# Nanobody design against a TrmB domain protein

The target is a transcription regulator TrmB N-terminal domain-containing protein from a Candidatus Pacearchaeota archaeon.

Target sequence: MAIKMEVVNQMEDEKVFEIVKSSGNTGRTITEIVSMSRLPRSVVRILLARLEGAEKVGFRKIGMAKIYSAEVQ

Starting nanobody, numbered sequentially along the chain: QVQLQESGGGLVQAGGSLRLSCAVSGSISRIDFTDWYRQAPGKQRELVASLTDEGYTVYADSVKGRFTITRDNAKNTVYLQMNSLKPEDTAVYYCHAEVLLAGGSGEFAEYWGQGTQVTVSS

Modelled complex:
């Protein structure tokens, strides 16, 4: 079976986006997003990558960690 | 510890191709995610491509159909094949990985490479 991540729907994208957006300029780590969304970590990473690729979220680097925040459009 | 070493950058004419490599070394149990990012002068670092350990890929809209991320698990090396290069692809390209550390702690850690310059001339 091919992995089913390619069928993850737009609703889950919006859930992750809203969690990131809710942090304002403070941002959120992937661990916080996983906890708040209750989605599997692998799903959250795919959704964040899709949101980054669409330029809806960005990140700042603190040490080695990524802190995600919503892009101002 | 874990180290990421990029290679394959350089100067190329518009329309040309380059293949970037990122070798991952150190005491790791597995590589969970690998990504390529890029940063042009005056811009924030942005995602180019992402690859999961299950083989799922994500690409930035700006590189759609032109770039391909792959991995050779035997060599712990991830690649970025860049075709149909444009001047706007000019940037420092960074390898990024999330890995599960060896030693049984179950700890994930993120690592970044030093970057490799790609310059596309018109």
């Amino acid at each position: 079976m091919a992995i089913k991540m390619e069928v993850v729907n737009q609703m889950e994208d919006e859930k992750v986006f809203e969690i990131v957006k809710s942090s304002g300029n403070t941002g959120r780590t992937i661990t916080e997003i996983v906890s708040m969304s209750r989605l599997p970590r692998s799903v959250v990473r795919i959704l964040l990558a899709r949101l980054e690729g669409a330029e809806k979220v960005g990140f700042r680097k603190i040490g080695m960690a990524k802190i995600y925040s919503a892009e101002v459009q | 510890q874990v180290q990421l070493q990029e290679s394959g950058g350089g100067l190329v004419q518009a329309g040309g191709s380059l293949r970037l490599s990122c070798a991952v070394s150190g005491s790791i149990s597995r590589i969970d995610f690998t990504d390529w990012y890029r940063q042009a002068p005056g811009k924030q670092r942005e995602l180019v491509a992402s690859l999961t350990d299950e083989g799922y890929t994500v690409y930035a809209d700006s590189v759609k159909g032109r770039f391909t991320i792959t991995r050779d698990n035997a060599k712990n090396t991830v690649y970025l094949q860049m075709n149909s290069l444009k001047p706007e692809d000019t940037a420092v390209y960074y390898c990024h990985a999330e890995v599960l550390l060896a030693g049984g702690s179950g700890e994930f850690a993120e690592y970044w490479g030093q970057g490799t310059q790609v310059t596309v001339s018109s």

Every structure here is a computed model of target and binder, and every binding outcome is a prediction rather than a measurement.

## The CDRs against the target's Arg41–Ile46 stretch

Q: Would you estimate that F33Y+Y56F+E98D improves, impairs, or maintains the starting nanobody's predicted binding?

A: Predicted binding improves greatly, and this variant becomes the working design, the base for further mutations. Binder Tyr33 keeps phenylalanine's contact with target Arg45 and adds Ile30. Phe56 holds target Ile46 but leaves Ile3 and Met5, while the shorter Asp98 pairs with Arg41 and releases Arg45.

Elsewhere, binder Asp32 and Asp35 gain salt bridges to target Arg41 and Lys66, respectively, and Ser50 hydrogen-bonds to target Arg45. Better charge pairing across this basic surface may explain the gain, but no single mutation can be credited.

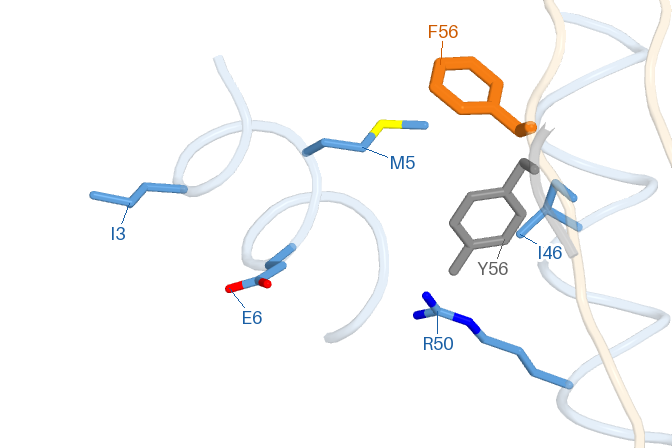
Y56F is shown near Ile3, Met5 and Ile46, with the old side chain gray, the new one orange and target residues blue. In every panel, a dashed line is a polar contact in that particular model; some don't hold up in repeat predictions, and the text doesn't count them.

Q: Where does the T52V+E110N variant land relative to the working design?

A: Far below it in predicted binding, with no reliable docking. Binder Thr52 sits against target Ser42, Arg45 and Ile46, and valine removes its hydroxyl. Glu110 touches target Ala65 and hydrogen-bonds to the Lys66 backbone, and asparagine is shorter and neutral. Either change could be responsible.

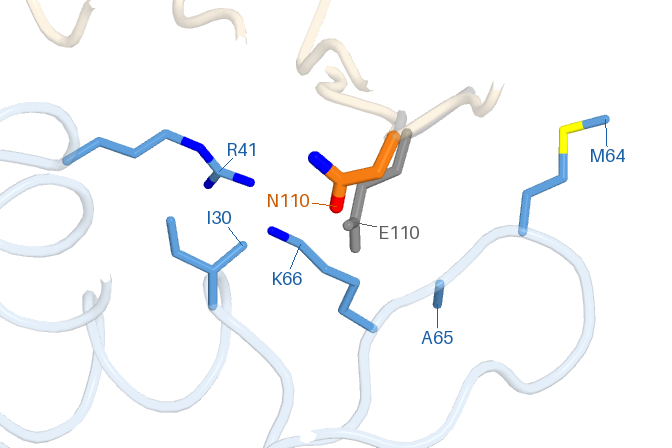
E110N, overlaid on the earlier pose, is shown near target Met64, Ala65 and Lys66.

Q: Is D35T expected to increase the binder's affinity for the target?

A: No; a decrease is expected. Binder Asp35, in CDR1, forms salt bridges with both target Arg45 and Lys66, whereas threonine only grazes Lys66. The binder's Asp32 salt bridge and Ser50 hydrogen bond also disappear, despite new contacts elsewhere. This lone mutation suggests that the carboxylate helps organize its surroundings.

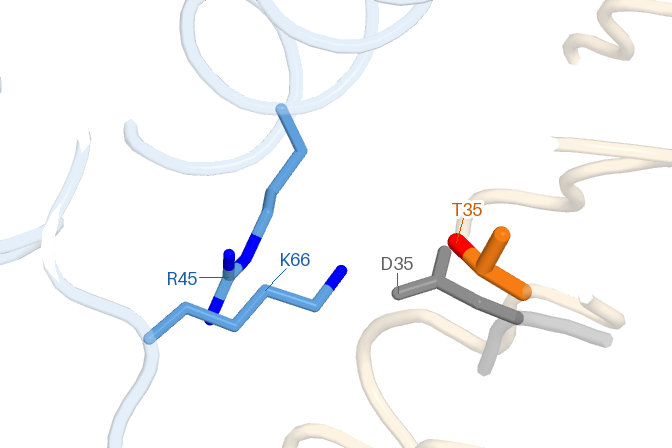
D35T is shown with target Arg45 and Lys66.

## CDR1 and its neighbors around Ile30 and Arg41

Q: Does D32Q+Y33V+E54Q improve, impair, or maintain predicted binding?

A: It severely impairs predicted binding, and the model finds no convincing complex. Two binder acids become neutral: Asp32, which pairs with target Arg41, and Glu54, which hydrogen-bonds to Ser42. Valine also removes the ring lying against target Ile30 and Arg45. These effects cannot be separated.

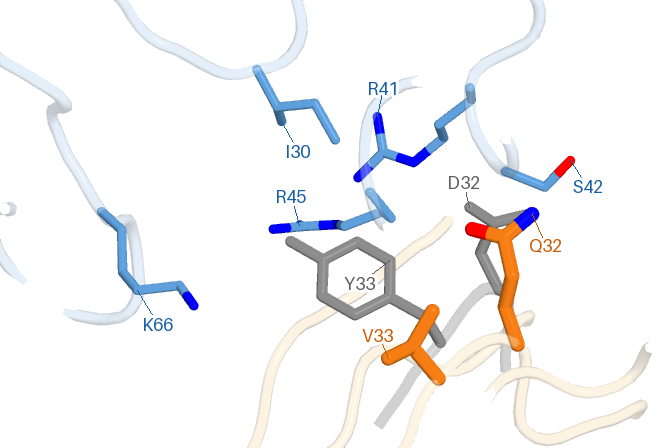
Y33V and D32Q are shown near target Ile30, Arg41 and Arg45.

Q: How does Y33D+E110K compare with the working design?

A: Predicted binding is far weaker, and the binder's placement is uncertain. Aspartate might seem a good partner for target Arg45, but it lacks the broad packing surface of binder Tyr33. Lys110 meanwhile puts a positive charge beside target Lys66, where repulsion is plausible.

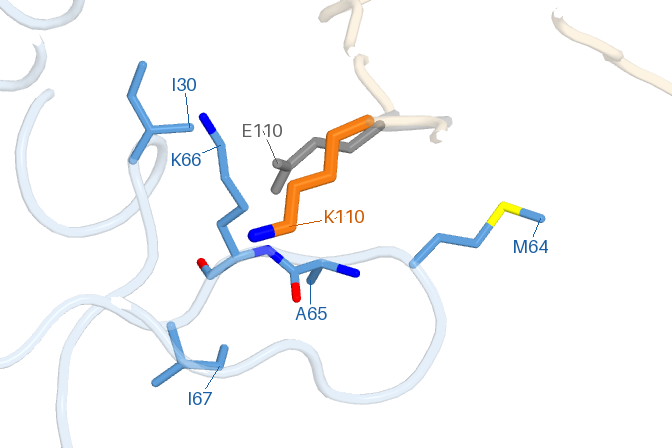
E110K is laid onto the earlier pose beside target Ala65 and Lys66.

Q: Is Y33D+F56Y expected to raise affinity?

A: No; a large decrease is expected, with no dependable binding geometry. The binder again loses its ring against target Ile30 and Arg45, while position 56, beside target Ile46, regains a hydroxyl. The starting nanobody docks with Tyr56, so Y33D is the stronger suspect, though it is not tested alone.

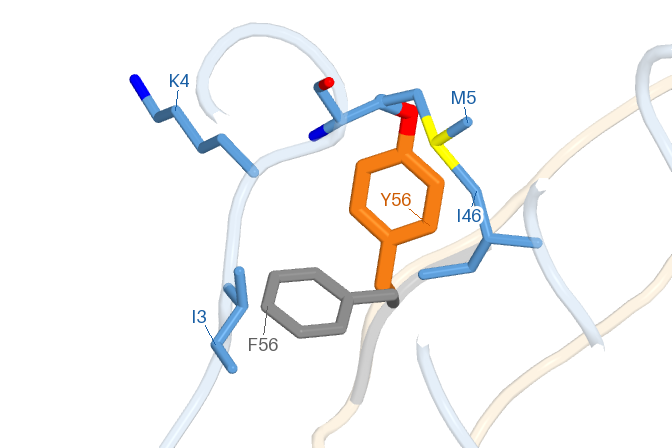
F56Y is shown near target Ile3, Lys4, Met5 and Ile46.

Q: Is D32T+D98L+Y111I predicted to improve, impair, or maintain binding?

A: It is predicted to impair binding greatly, leaving no trustworthy pose. Binder Asp32 and Asp98 both pair with target Arg41, and neither replacement can form a salt bridge. Stripping both partners from that arginine may matter more than replacing Tyr111, which only brushes target Met64.

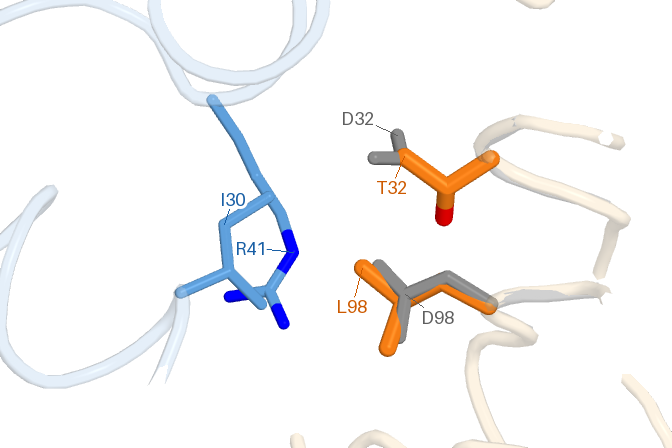
D32T and D98L are overlaid on the earlier pose near target Ile30 and Arg41.

Q: Where does D32N+E110D land against the working design?

A: Far below it in predicted binding, without a credible complex. Binder Asn32 keeps aspartate's shape but loses the charge that pairs with target Arg41. Asp110 keeps its charge but has less reach near target Ala65 and Lys66. The contacts do not explain why such mild changes cost so much.

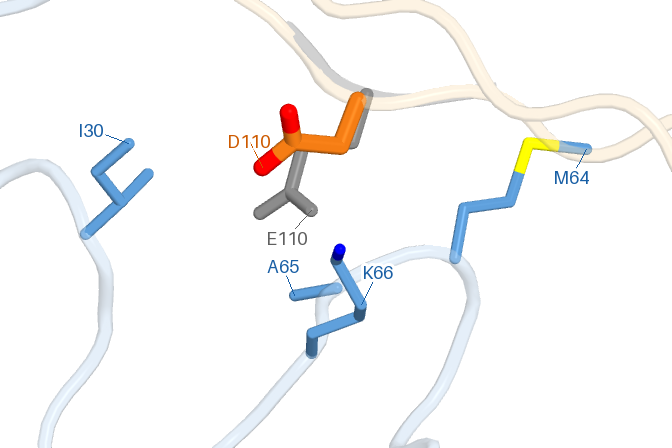
E110D is placed on the earlier pose near target Met64, Ala65 and Lys66.

## CDR1 and CDR2 along the target helix

Q: Is D32G+D35S+E54L expected to strengthen binding?

A: No; a steep decrease is expected, and docking is unreliable. The binder loses three acids whose partners are target Arg41, Arg45, Lys66 and Ser42. D35T makes the loss of Asp35 a plausible contributor, but the other mutations may add to it.

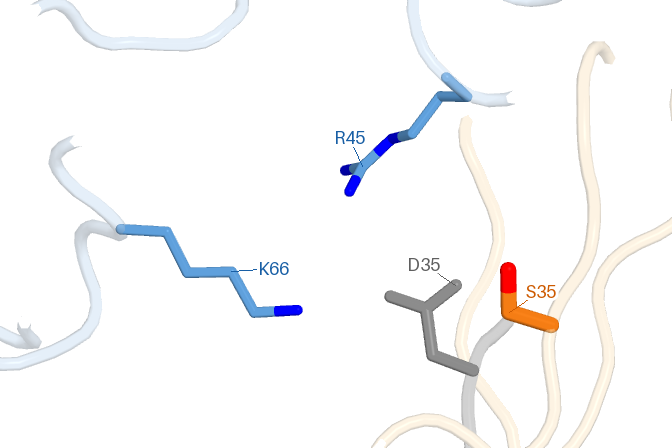
D35S is shown with target Arg45 and Lys66.

Q: Would you estimate that R30S+V58F improves, impairs, or maintains predicted binding?

A: Predicted binding improves, and both mutations enter the working design. In CDR2, binder Val58 touches target Ile46 and Ala49, while the larger Phe58 lies against Ala49 and Arg50. Framework Leu47 also regains contact with target Glu52.

A ring can cover both alanine's methyl group and arginine's long side chain, which may explain the gain. Binder position 30 makes no lasting contact either way, but shedding its positive charge could also help near a basic surface.

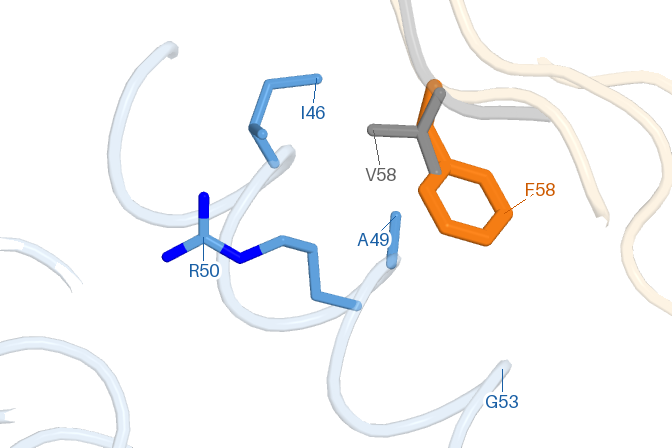
V58F is shown with target Ile46, Ala49, Arg50 and Gly53.

Q: Where does the D35Y variant fall relative to the working design?

A: Far below it in predicted binding, with no settled pose. Tyrosine removes the binder's charge between target Arg45 and Lys66 and probably crowds the site too. That would explain why it fares worse than the small, neutral threonine.

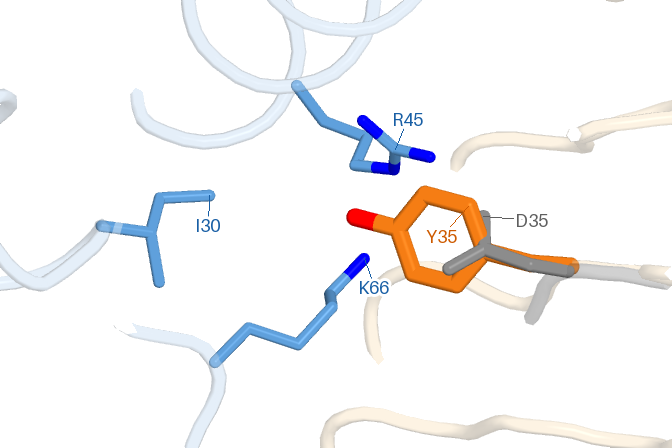
D35Y is overlaid on the earlier pose near target Ile30, Arg45 and Lys66.

Q: Is D35S+F56I+F58I expected to increase affinity?

A: No; a large decrease is expected. Binder Ser35 has no steady contact in place of aspartate's salt bridges. Ile56 keeps target Ile46 and adds Met5, and Ile58 keeps Ala49 and Arg50 and adds Ile46. Binder Asp98 and Glu110 now pair with target Arg45, while Asp32 loses Arg41. The new contacts apparently cannot make up for losing Asp35 and two rings.

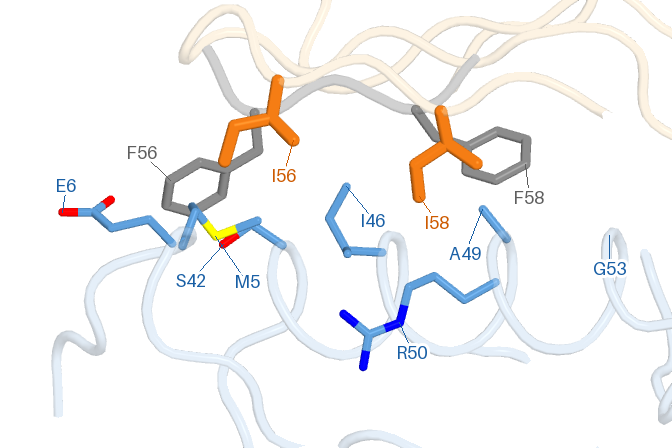
F58I and F56I are shown near target Met5, Ile46, Ala49 and Arg50.

## CDR3 and the loops beside it

Q: Does Y33F+D98N+Y111K improve, impair, or maintain predicted binding?

A: It severely impairs predicted binding, and no convincing docking emerges. Binder position 33 keeps its ring but loses the hydroxyl, Asn98 cannot form the salt bridge to target Arg41, and Lys111 adds positive charge near target Met64. Poorer charge matching is one plausible cause.

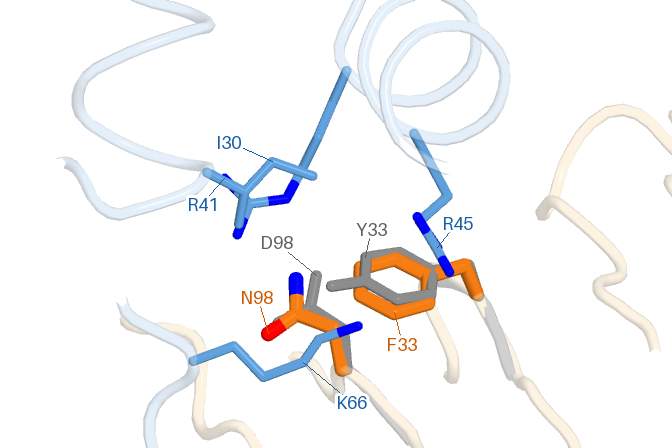
Y33F and D98N are laid onto the earlier pose near target Ile30, Arg41 and Arg45.

Q: How does T52H+F58N+E110W compare with the working design?

A: Predicted binding is far weaker, with no reliable placement. Histidine may crowd binder Thr52's spot against target Ser42, Arg45 and Ile46. Asn58 gives up the ring on target Ala49 and Arg50, and Trp110 swaps an acid for bulk beside Lys66. Any of these could contribute.

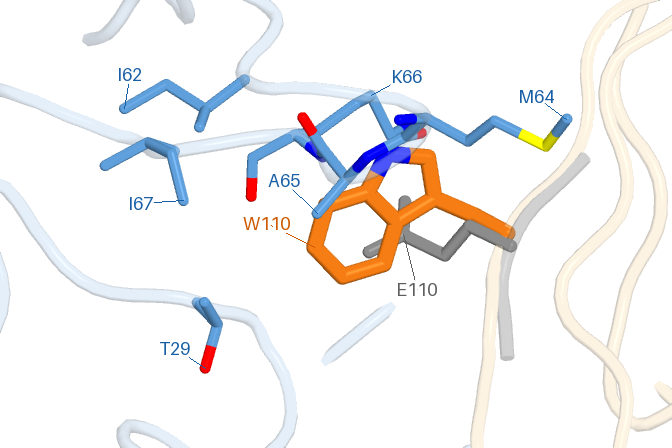
E110W is overlaid on the earlier pose near target Met64, Ala65 and Lys66.

Q: Is F108W expected to raise affinity?

A: No; essentially no change is expected, and the working design keeps Phe108. Either binder ring rests on target Arg41, so the larger one seems to add little. Binder Phe56 picks up target Ile3 and Val8 without a clear benefit.

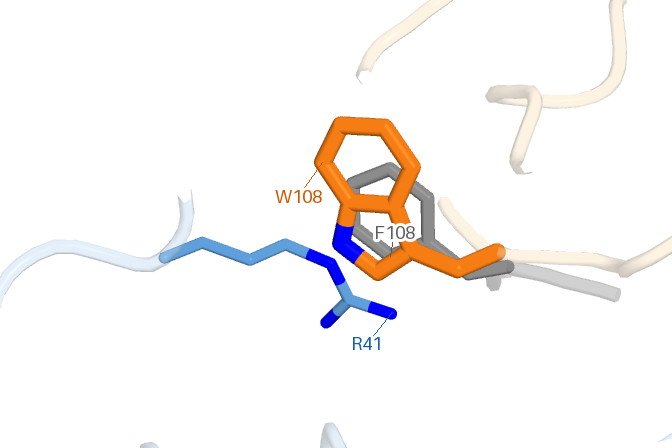
F108W is shown with target Arg41.

## The rim around Arg41 and Ser42

Q: Is D32S predicted to improve, impair, or maintain binding?

A: It is predicted to improve binding and joins the working design. Binder Ser32 makes only slight contact with target Arg41, so the aspartate's salt bridge appears dispensable. Binder Thr52 takes over from Glu54 in hydrogen-bonding to target Ser42, and Phe56 gains Val8.

With Asp98 still pairing with Arg41, serine may let the loops settle better. The earlier designs that mutate position 32 all carry other changes, so their losses cannot be pinned on this salt bridge.

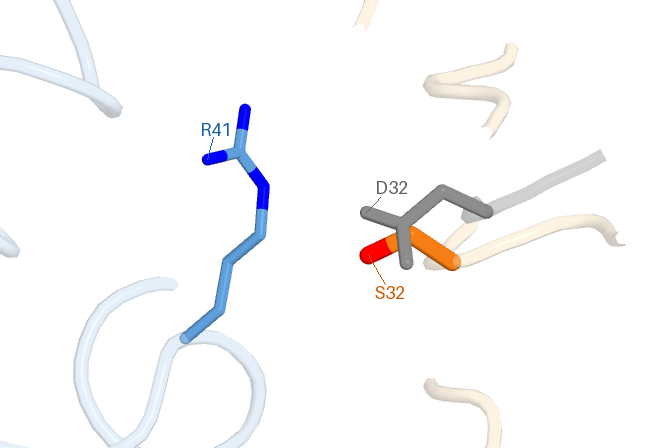
D32S is shown with target Arg41.

Q: Where does Y33R+T52E+F108W land relative to the working design?

A: Far below it in predicted binding, without a dependable complex. Binder Arg33 replaces the ring on target Ile30 and Arg45 with a potentially repulsive charge. Glu52 puts a longer, charged side chain where threonine fits against target Ser42, Arg45 and Ile46. F108W alone makes little difference, which points to the other two mutations.

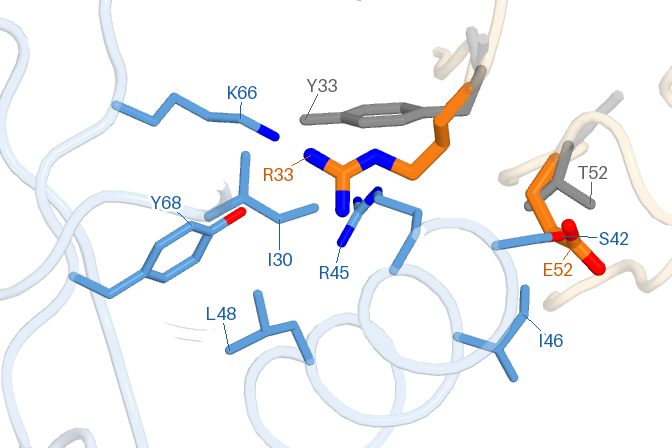
T52E and Y33R are placed on the earlier pose near target Ile30, Ser42, Arg45 and Ile46.

## What the target wants from a binder

The best design overall carries R30S+D32S+F33Y+Y56F+V58F+E98D. Its modeled interface is confident, and its predicted binding is far better than the starting nanobody's.

Final sequence: QVQLQESGGGLVQAGGSLRLSCAVSGSISSISYTDWYRQAPGKQRELVASLTDEGFTFYADSVKGRFTITRDNAKNTVYLQMNSLKPEDTAVYYCHADVLLAGGSGEFAEYWGQGTQVTVSS

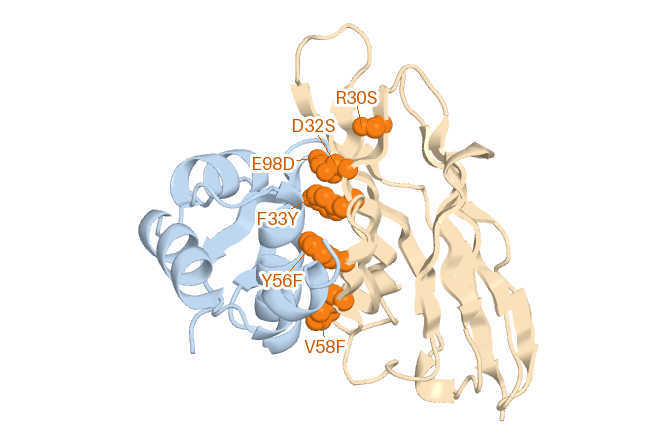
The whole final complex is shown with the target pale blue, the binder pale orange and side chains that differ from the start as orange spheres.

The predictions favor short acids facing the target's basic patch. Binder Asp35, between target Arg45 and Lys66, has the clearest support, and Asp98 pairs with Arg41. At position 32, serine is preferred to another acid.

They also favor aromatic packing: binder Tyr33 on target Ile30 and Arg45, Phe56 on Ile46 and the N-terminal helix, and Phe58 on Ala49 and Arg50. Either phenylalanine or tryptophan serves at 108. Small, polar Thr52 and acidic Glu110 appear worth keeping, although these positions and the first three rings change only in combinations.

The binder's framework contributes too, though it is never mutated. Its Tyr37 hydrogen-bonds to target Glu52 and Lys66, its Arg45 meets target Phe59, and its Trp112 covers target Phe59, Lys61, Met64 and Lys66.

The predictions argue against neutral or bulky residues at binder position 35 and, less directly, against losing the ring at 33, neutralizing 98, enlarging 52, or adding positive charge near the target's arginines and lysines.